Side-chain replacements in an antibody Fv against a MADF domain protein

The target was a MADF domain-containing protein from Cacopsylla melanoneura, or possibly a single domain of it. The site was mostly helical and rich in lysine and arginine, with some exposed hydrophobic side chains and a patch of glutamate and glutamine near the C-terminus.

Target sequence: MEIHRESWRDPDQLVRLINEFKIRPILWDSTQENYFKNKKQRQTGLIEIASIFDTTIHDIDRRWRNLRTIYRRELKKVLEEGQNGRPVKVKWFPYPYMNAFLYRVCVKEQEQERGVQFLEDLVNVEIEVIHH

Starting Fv: VH: QVQLQESGPGLVEPSGTLSLTCAVSGGSLSRRYAWTWVRQTPGTGLEWIGEIASDGSTDYNPSLKSRVTISVDKSKNQFSLKLSSVIAADTAAYYCARFDFDDKYFDYWGQGTLVTVSS VL: DIQMTQSPSSLSASVGDRVSITCRASQNIFYKLNWYQQKPGKAPKLLINAQGELASGVPSRVSGSGSGTDFTLTISSLQSEDFATYYCQQDFDDPSTFGQGTKVEIK

A model of the two together, with the target as the first chain:
Amino acid sequence: MEIHRESWRDPDQLVRLINEFKIRPILWDSTQENYFKNKKQRQTGLIEIASIFDTTIHDIDRRWRNLRTIYRRELKKVLEEGQNGRPVKVKWFPYPYMNAFLYRVCVKEQEQERGVQFLEDLVNVEIEVIHH
Amino acid sequence: QVQLQESGPGLVEPSGTLSLTCAVSGGSLSRRYAWTWVRQTPGTGLEWIGEIASDGSTDYNPSLKSRVTISVDKSKNQFSLKLSSVIAADTAAYYCARFDFDDKYFDYWGQGTLVTVSS
Amino acid sequence: DIQMTQSPSSLSASVGDRVSITCRASQNIFYKLNWYQQKPGKAPKLLINAQGELASGVPSRVSGSGSGTDFTLTISSLQSEDFATYYCQQDFDDPSTFGQGTKVEIK
């Protein structure tokens, strides 16, 4: 089976992938009591998503990991630059779709690392058009 | 740039308790990672002992679970291993390691410390 | 527990040789296998993660392949720094288990 890299450049496909993860908290919500121990349930979720996209679980897991890495990087910038309440522009278009459900989880990681609390209203970020 | 370093007594009497601490530098304990103990002998190779998340959640190797306690001290940026009722077979090199819970591998390891169980 | 069986337990090779190490899981672990290198007196070091990505500083002569139950680590042209012991590690189920190791020696 060939993996079609061009399919993940399609914004609609990428948003659909993000939404399939969003509806499966076992795959991302590290605040749940059983998250640490539910490896088999997480694997089942990846299998389901891979079937939806007619691809391998390896491809799905790789794409998700890349999305999380980029999201964490952008979130770090948002938290550092936006703490004073000023608008922060994020050029990466998947950010609002990831931020809709990952903010609370990932901001807690940053709070633990830095010993601070961040404002809840930092979840609203403007998307800048990449060719502006 | 993250560094892990094991410390603790290198000699433990049979039926006593093995107690080790891992100091973490160059990074902090965050929920993204599990903080892990692994041991190694020439006869058994590498054996996962267990791990702890920054919120205190633990997971232990079933074969050792009745004797193992792993704990975390966030204020010291450290986590610890206690193994009770030790026997000669518990003689091993003990490593602490960081497990990337999202990416599923051990990315940083301590240098290891030899613990000998001997009378 | 998922048992990981490596073959061979040891091998002797010369600089420039192509070597392959296999790892077999006792049940389907899909792609969930990592490879580590360990030199005497040192901790294990990640070589390749389950995504097939080389860890930082790992040369491109090192590669991994396989899925399901059978996996292979290949070093395409052995160098002096590659003489070490290699371990596979599954992270499909608890406990996370390692293969018994494959020692690669100079001969």

No assay was involved: every structure and binding outcome here came from a prediction model. Binder residues are labelled VH or VL and numbered sequentially along each chain, and unlabelled residues belong to the target. Each trial was compared with the parent sequence, meaning the best design up to that point.

Trial 1. VH Leu29Trp, VH Glu51Asp and VH Tyr105Gln were made together. The leucine had grazed Gln112, the glutamate had grazed Phe36, and the tyrosine had no persistent contact. The variant was expected to be a weaker binder and was dropped. The tryptophan still only brushed Gln112, and neither other new residue engaged the target. VH Ser30 gained packing on Glu109, while VH Asp103 lost it on Arg65. These small shifts did not clearly explain the result.

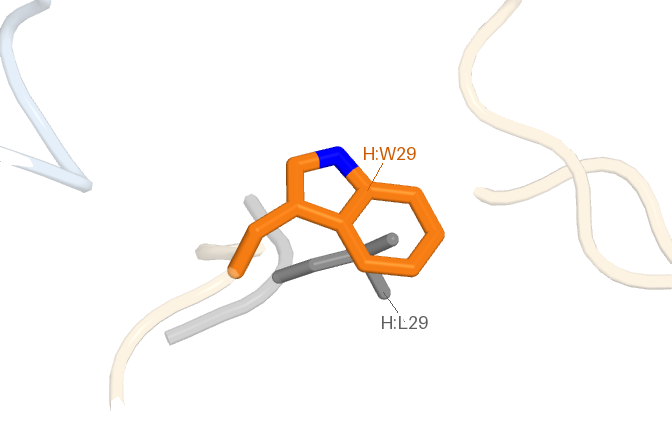
VH Leu29Trp is shown with the old side chain gray and the new one orange; target residues, blue in the close-ups, were too distant to draw here. Dashes in these pictures mark polar contacts in a single prediction; the text follows the consensus of the predictions, so the two can differ.

Trial 2. The replacements were VH Asp102Asn, VL Glu53Tyr and VL Asp94Glu. VH Asp102, in CDR-H3, had formed salt bridges with Arg68 and Arg72, packed on Arg68 and hydrogen-bonded to it through its backbone, although it lay near the like-charged Glu109. VL Glu53 had paired with Arg65, and VL Asp94 with Lys39. A far weaker binder was expected, and the parent sequence stayed. The model could not place the Fv reliably. Removing two negative charges opposite a basic surface was a plausible cause, though the three effects could not be separated.

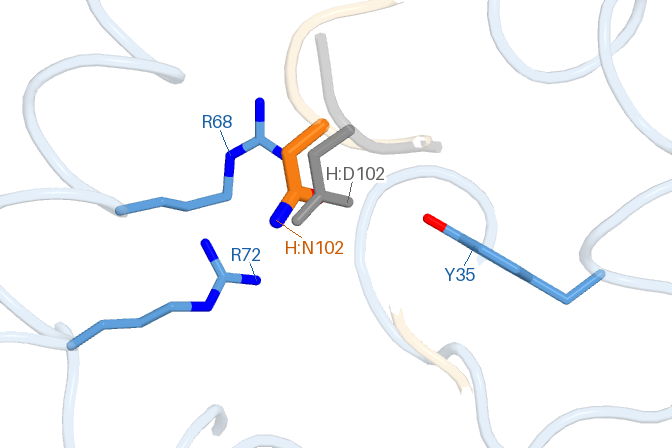
VH Asp102Asn is shown with target Tyr35, Arg68 and Arg72.

Trial 3. VH Asp102Thr alone replaced the aspartate that bridged Arg68 and Arg72. This design was expected to bind more weakly and was set aside. Again, no trustworthy pose emerged. Threonine, like asparagine, can form hydrogen bonds but carries no charge, so the two arginines probably needed a carboxylate.

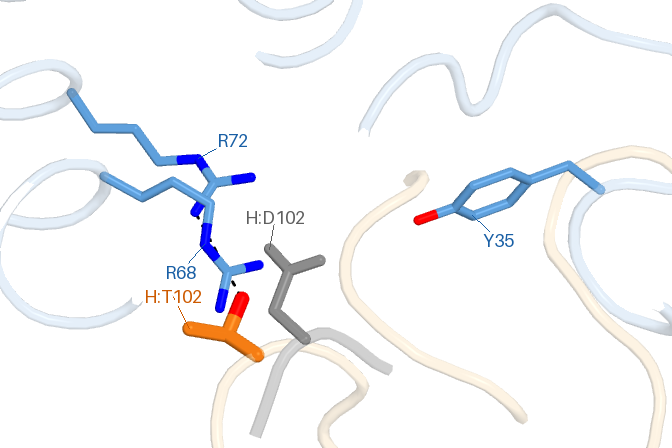
VH Asp102Thr is shown beside target Tyr35, Arg68 and Arg72.

Trial 4. In CDR-H2, VH Ser54Tyr changed a serine that only just reached Gln112. The result was expected to be a stronger binder and became the parent sequence. The tyrosine packed on Gln112, while VH Arg31 gained contact with target Ser30 and VH Asp55 with Phe36. The larger side chain probably covered surface that serine had left exposed.

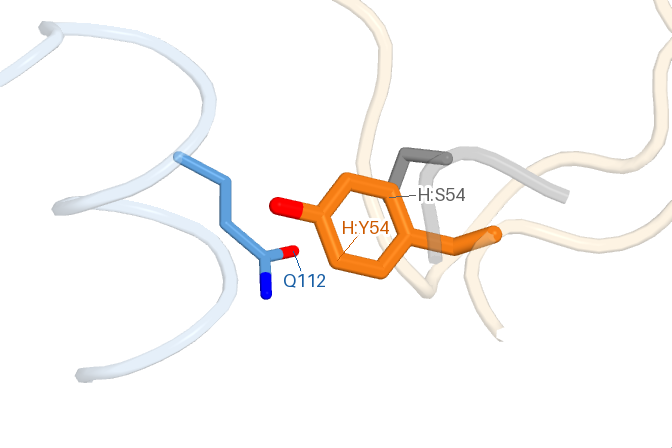
VH Ser54Tyr is shown with target Gln112.

Trial 5. VL Phe30Ser removed a CDR-L1 ring that rested on Ile57. Predicted binding was about the same, and the replacement was not kept. Serine made no lasting contact, suggesting that this hydrophobic pairing contributed little.

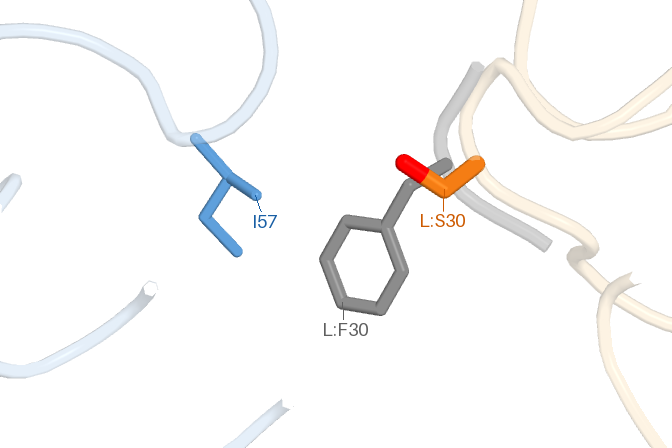
VL Phe30Ser is shown with target Ile57.

Trial 6. VH Asp59Asn neutralized a CDR-H2 residue with no consistent target contact. The variant was expected to be neither a stronger nor a weaker binder, so the parent sequence stood. The asparagine skimmed Lys37, VH Asp55 left Phe36, and VL Lys32 lost its salt bridge with Asp61. Lacking a steady partner, this negative charge was apparently dispensable.

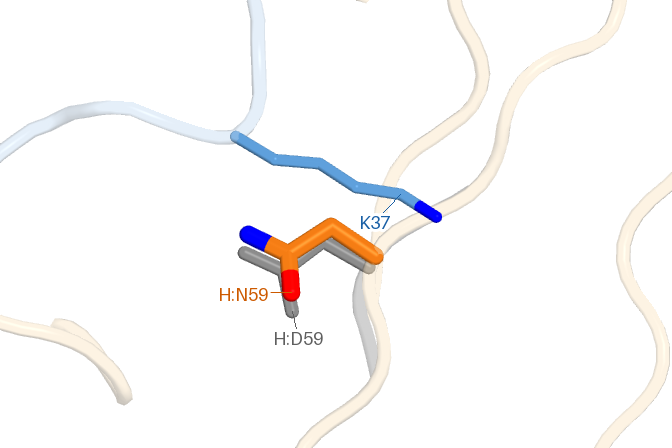
VH Asp59Asn is shown near target Lys37.

Trial 7. VH Arg31Trp was combined with VL Asp91Tyr. The arginine, in CDR-H1, had packed on target Ser30 and Thr31, lain near the like-charged Lys108, and made a backbone hydrogen bond to Gln112. The aspartate, in CDR-L3, had paired with Lys39. Together they gave a design expected to be a weaker binder, which was discarded. The tryptophan kept the backbone bond and spread across target Ser30, Val105, Lys108, Glu109 and Gln112, but the tyrosine found no stable partner. VL Lys32 also traded its Asp61 salt bridge for a hydrogen bond to Gln43. The lost ion pairs may have outweighed the added packing, or tryptophan may itself have fitted poorly.

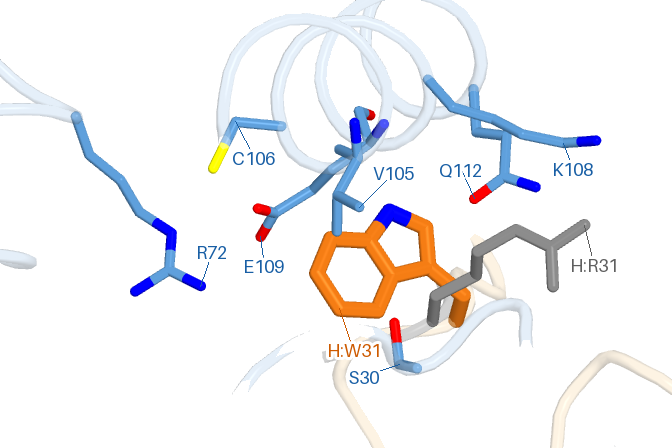
VH Arg31Trp is shown with target residues including Val105, Lys108, Glu109 and Gln112.

Trial 8. VH Ser30Arg and VH Tyr54Phe altered residues that packed on Glu113 and Gln112, respectively. The model pointed to a weaker binder, and neither was retained. The arginine formed a salt bridge with Glu113, but the phenylalanine hardly reached Gln112. Nearby, VH Ser28 lost its packing on Glu113, VH Arg31 its backbone bond to Gln112, and VH Arg32 its packing on Arg72. The new ion pair seemed not to compensate for a loosened CDR-H1, whichever replacement caused that.

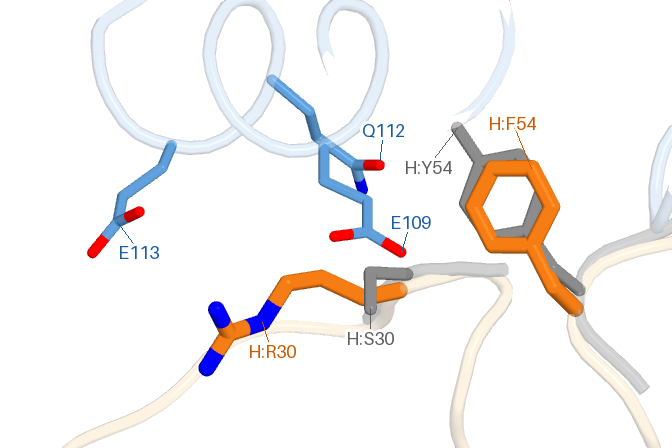
VH Ser30Arg and VH Tyr54Phe are shown with target Glu109, Gln112 and Glu113.

Trial 9. VH Arg31Ile came with VH Phe101Leu. The arginine had touched target Ser30, Thr31 and Gln112 while lying near Lys108, and the CDR-H3 phenylalanine had rested on Phe36. This pair was expected to make a stronger binder, and both were carried forward. Isoleucine kept the backbone bond to Gln112 and packed on Lys108, Glu109 and Gln112, while leucine reached both Tyr35 and Phe36. VH Ser30, VH Arg32 and VH Glu51 gained packing, although VH Asp55 left Phe36. Relief of charge repulsion and a better fit against the aromatic pair were both plausible reasons, but neither replacement was tested alone.

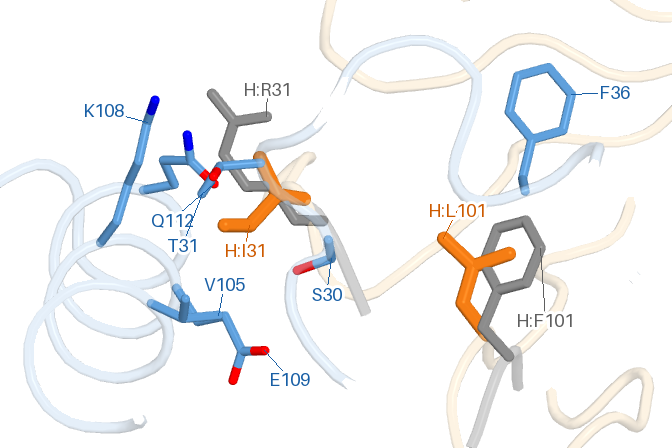
VH Arg31Ile and VH Phe101Leu are shown with target residues including Phe36, Lys108, Glu109 and Gln112.

Trial 10. The replacements were VH Ser28Ala, VH Asp59Asn and VL Glu53Asp. The serine had packed on Glu113 and hydrogen-bonded to its backbone. The aspartate by now lay against Phe36 and Lys37, and the CDR-L2 glutamate only brushed Arg65. A stronger binder was expected, making this the new parent sequence. Alanine and asparagine kept the packing of their predecessors, though the serine's hydrogen bond was gone. VL Asp53 formed a salt bridge with Arg62, and VL Gln51 added a backbone hydrogen bond to that arginine. The shorter acid may have suited Arg62 better, but its contribution was not isolated.

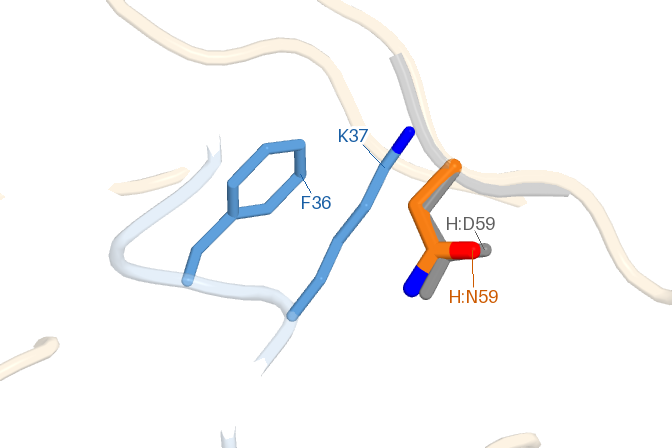
VH Asp59Asn is shown with target Phe36 and Lys37.

Trial 11. VL Gly52Ser and VL Phe92Tyr changed a glycine that grazed Arg62 and a CDR-L3 ring that packed on Gln43. Expected binding hardly moved, and the parent sequence remained. Tyrosine kept the Gln43 contact, and serine hydrogen-bonded to Arg62. VL Asn49 and VL Ala50 gained hydrogen bonds to Arg65 and His58, respectively, but VL Gln51 lost bonds to His58, Asp61 and Arg62. CDR-L2 appeared to exchange one polar network for a comparable one.

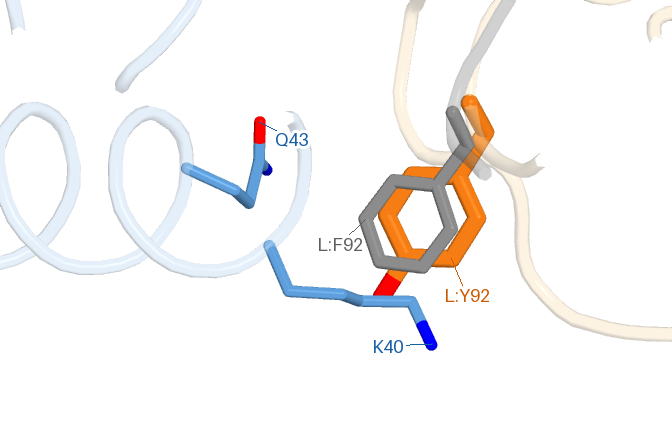
VL Phe92Tyr is shown with target Lys40 and Gln43.

Trial 12. VL Phe30Ser, VL Phe92Tyr and VL Ser96Leu were introduced together. VL Phe30 had packed on Gln43 and Ile57, VL Phe92 had packed on Gln43, and VL Ser96 had skimmed Lys39. The design was expected to be a comparable binder and was not adopted. The new serine lost contact, while tyrosine and leucine behaved like the residues they replaced. The VL Asp53 salt bridge and the VL Gln51 backbone bond to Arg62 also disappeared, which cautioned against crediting them for trial 10.

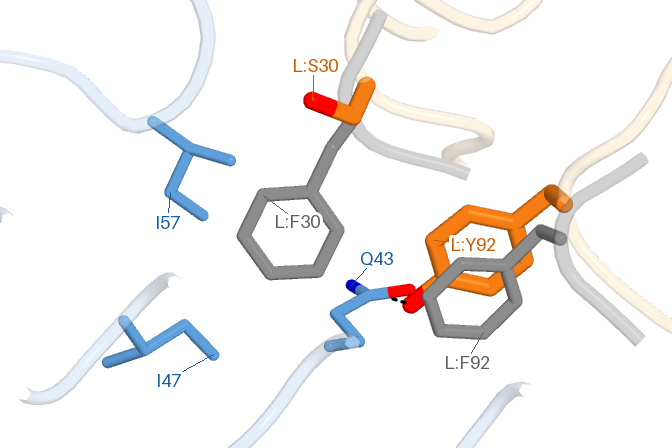
VL Phe92Tyr and VL Phe30Ser are shown with target Gln43, Ile47 and Ile57.

Trial 13. VH Ile31Leu and VH Leu101Ile accompanied VL Asp94Asn. The isoleucine had packed on Lys108, Glu109 and Gln112, the leucine had packed on Tyr35 and Phe36, and the aspartate had formed a salt bridge with Lys39. What resulted was expected to be a weaker binder, so it went no further. VH Leu31 lost Glu109, VH Ile101 kept both aromatic partners, and VL Asn94 offered Lys39 only a hydrogen bond. The missing charge or the poorer fit in CDR-H1 could have been responsible.

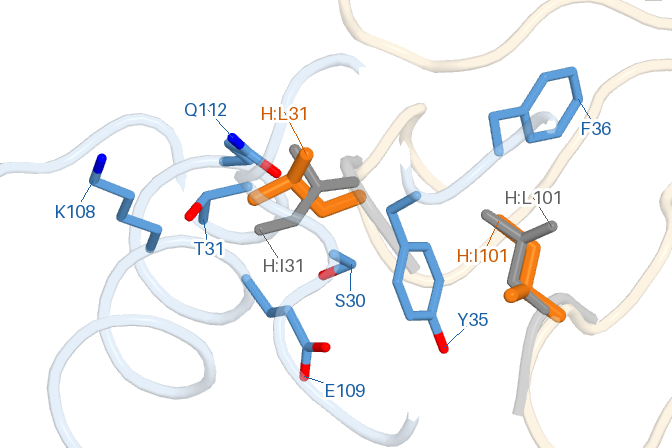
VH Ile31Leu and VH Leu101Ile are shown with target residues including Tyr35, Phe36, Lys108, Glu109 and Gln112.

Trial 14. VH Phe106Leu, at a CDR-H3 position without regular target contact, joined VL Phe92Tyr, where the ring lay on Gln43. No appreciable change in binding was predicted, and neither was kept. Leucine stayed off the target, tyrosine stayed on Gln43, and VL Lys32 regained its Asp61 salt bridge. The added hydroxyl seemed to find no useful partner.

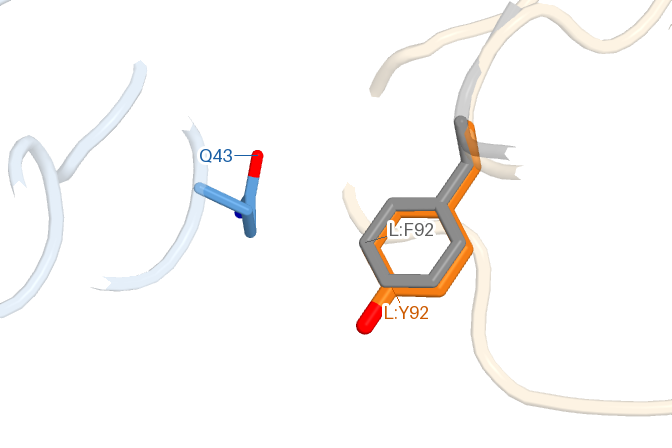
VL Phe92Tyr is shown against target Gln43.

Trial 15. VH Tyr105Asp replaced a residue with no steady contact, while VL Phe92Tyr again changed the ring on Gln43. The Fv was expected to bind about as well as the parent sequence, which was retained. Tyrosine preserved the packing and the new aspartate found no partner. VH Asp102 no longer lay close to Glu109, while VL Gln51 lost its bond to His58 and VL Asp53 its bridge to Arg62. Extra negative charge away from the interface apparently offered little.

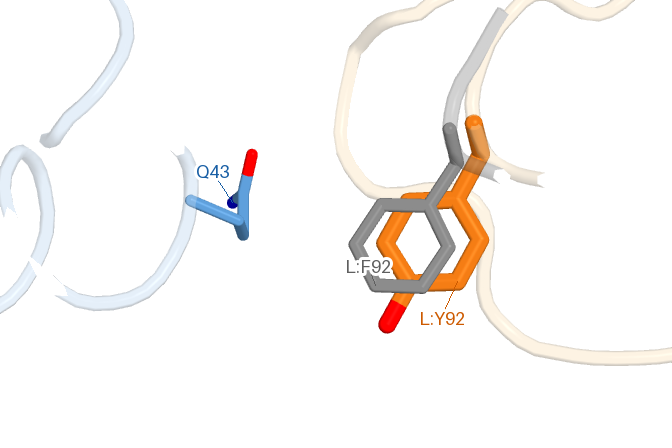
VL Phe92Tyr is shown beside target Gln43.

The best design came from trial 10. It carried VH Ser28Ala, VH Arg31Ile, VH Ser54Tyr, VH Asp59Asn, VH Phe101Leu and VL Glu53Asp. It had a confidently modelled interface and was expected to be a far stronger binder than the starting Fv.

Final Fv: VH: QVQLQESGPGLVEPSGTLSLTCAVSGGALSIRYAWTWVRQTPGTGLEWIGEIAYDGSTNYNPSLKSRVTISVDKSKNQFSLKLSSVIAADTAAYYCARFDLDDKYFDYWGQGTLVTVSS VL: DIQMTQSPSSLSASVGDRVSITCRASQNIFYKLNWYQQKPGKAPKLLINAQGDLASGVPSRVSGSGSGTDFTLTISSLQSEDFATYYCQQDFDDPSTFGQGTKVEIK

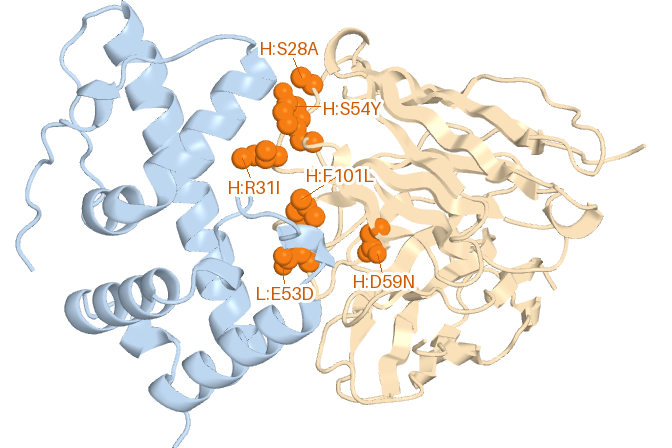
The final complex is shown with the target pale blue, the binder pale orange, and side chains that differ from the start as orange spheres.

For this target, the predictions favored carboxylates placed directly against basic residues. The clearest case was VH Asp102, bridging Arg68 and Arg72. VL Asp91 and VL Asp94 paired with Lys39, and VL Asp93 with Lys40, although the first two were changed only in combinations and the last was never tested.

Around these charges, the predictions favored close packing: tyrosine at VH 54 against Gln112 and, as a pair, isoleucine at VH 31 along Lys108, Glu109 and Gln112 with leucine at VH 101 against Tyr35 and Phe36. VL Tyr31 and VL Gln51 supplied hydrogen bonds around Asp61, but neither was varied. VL 30 tolerated serine, and VL 92 appeared to accept either phenylalanine or tyrosine.

The predictions argued against neutralizing VH Asp102 and, less firmly, against removing the acids facing Lys39. They also gave no support to adding bulk or a salt bridge when neighbouring contacts were lost in exchange.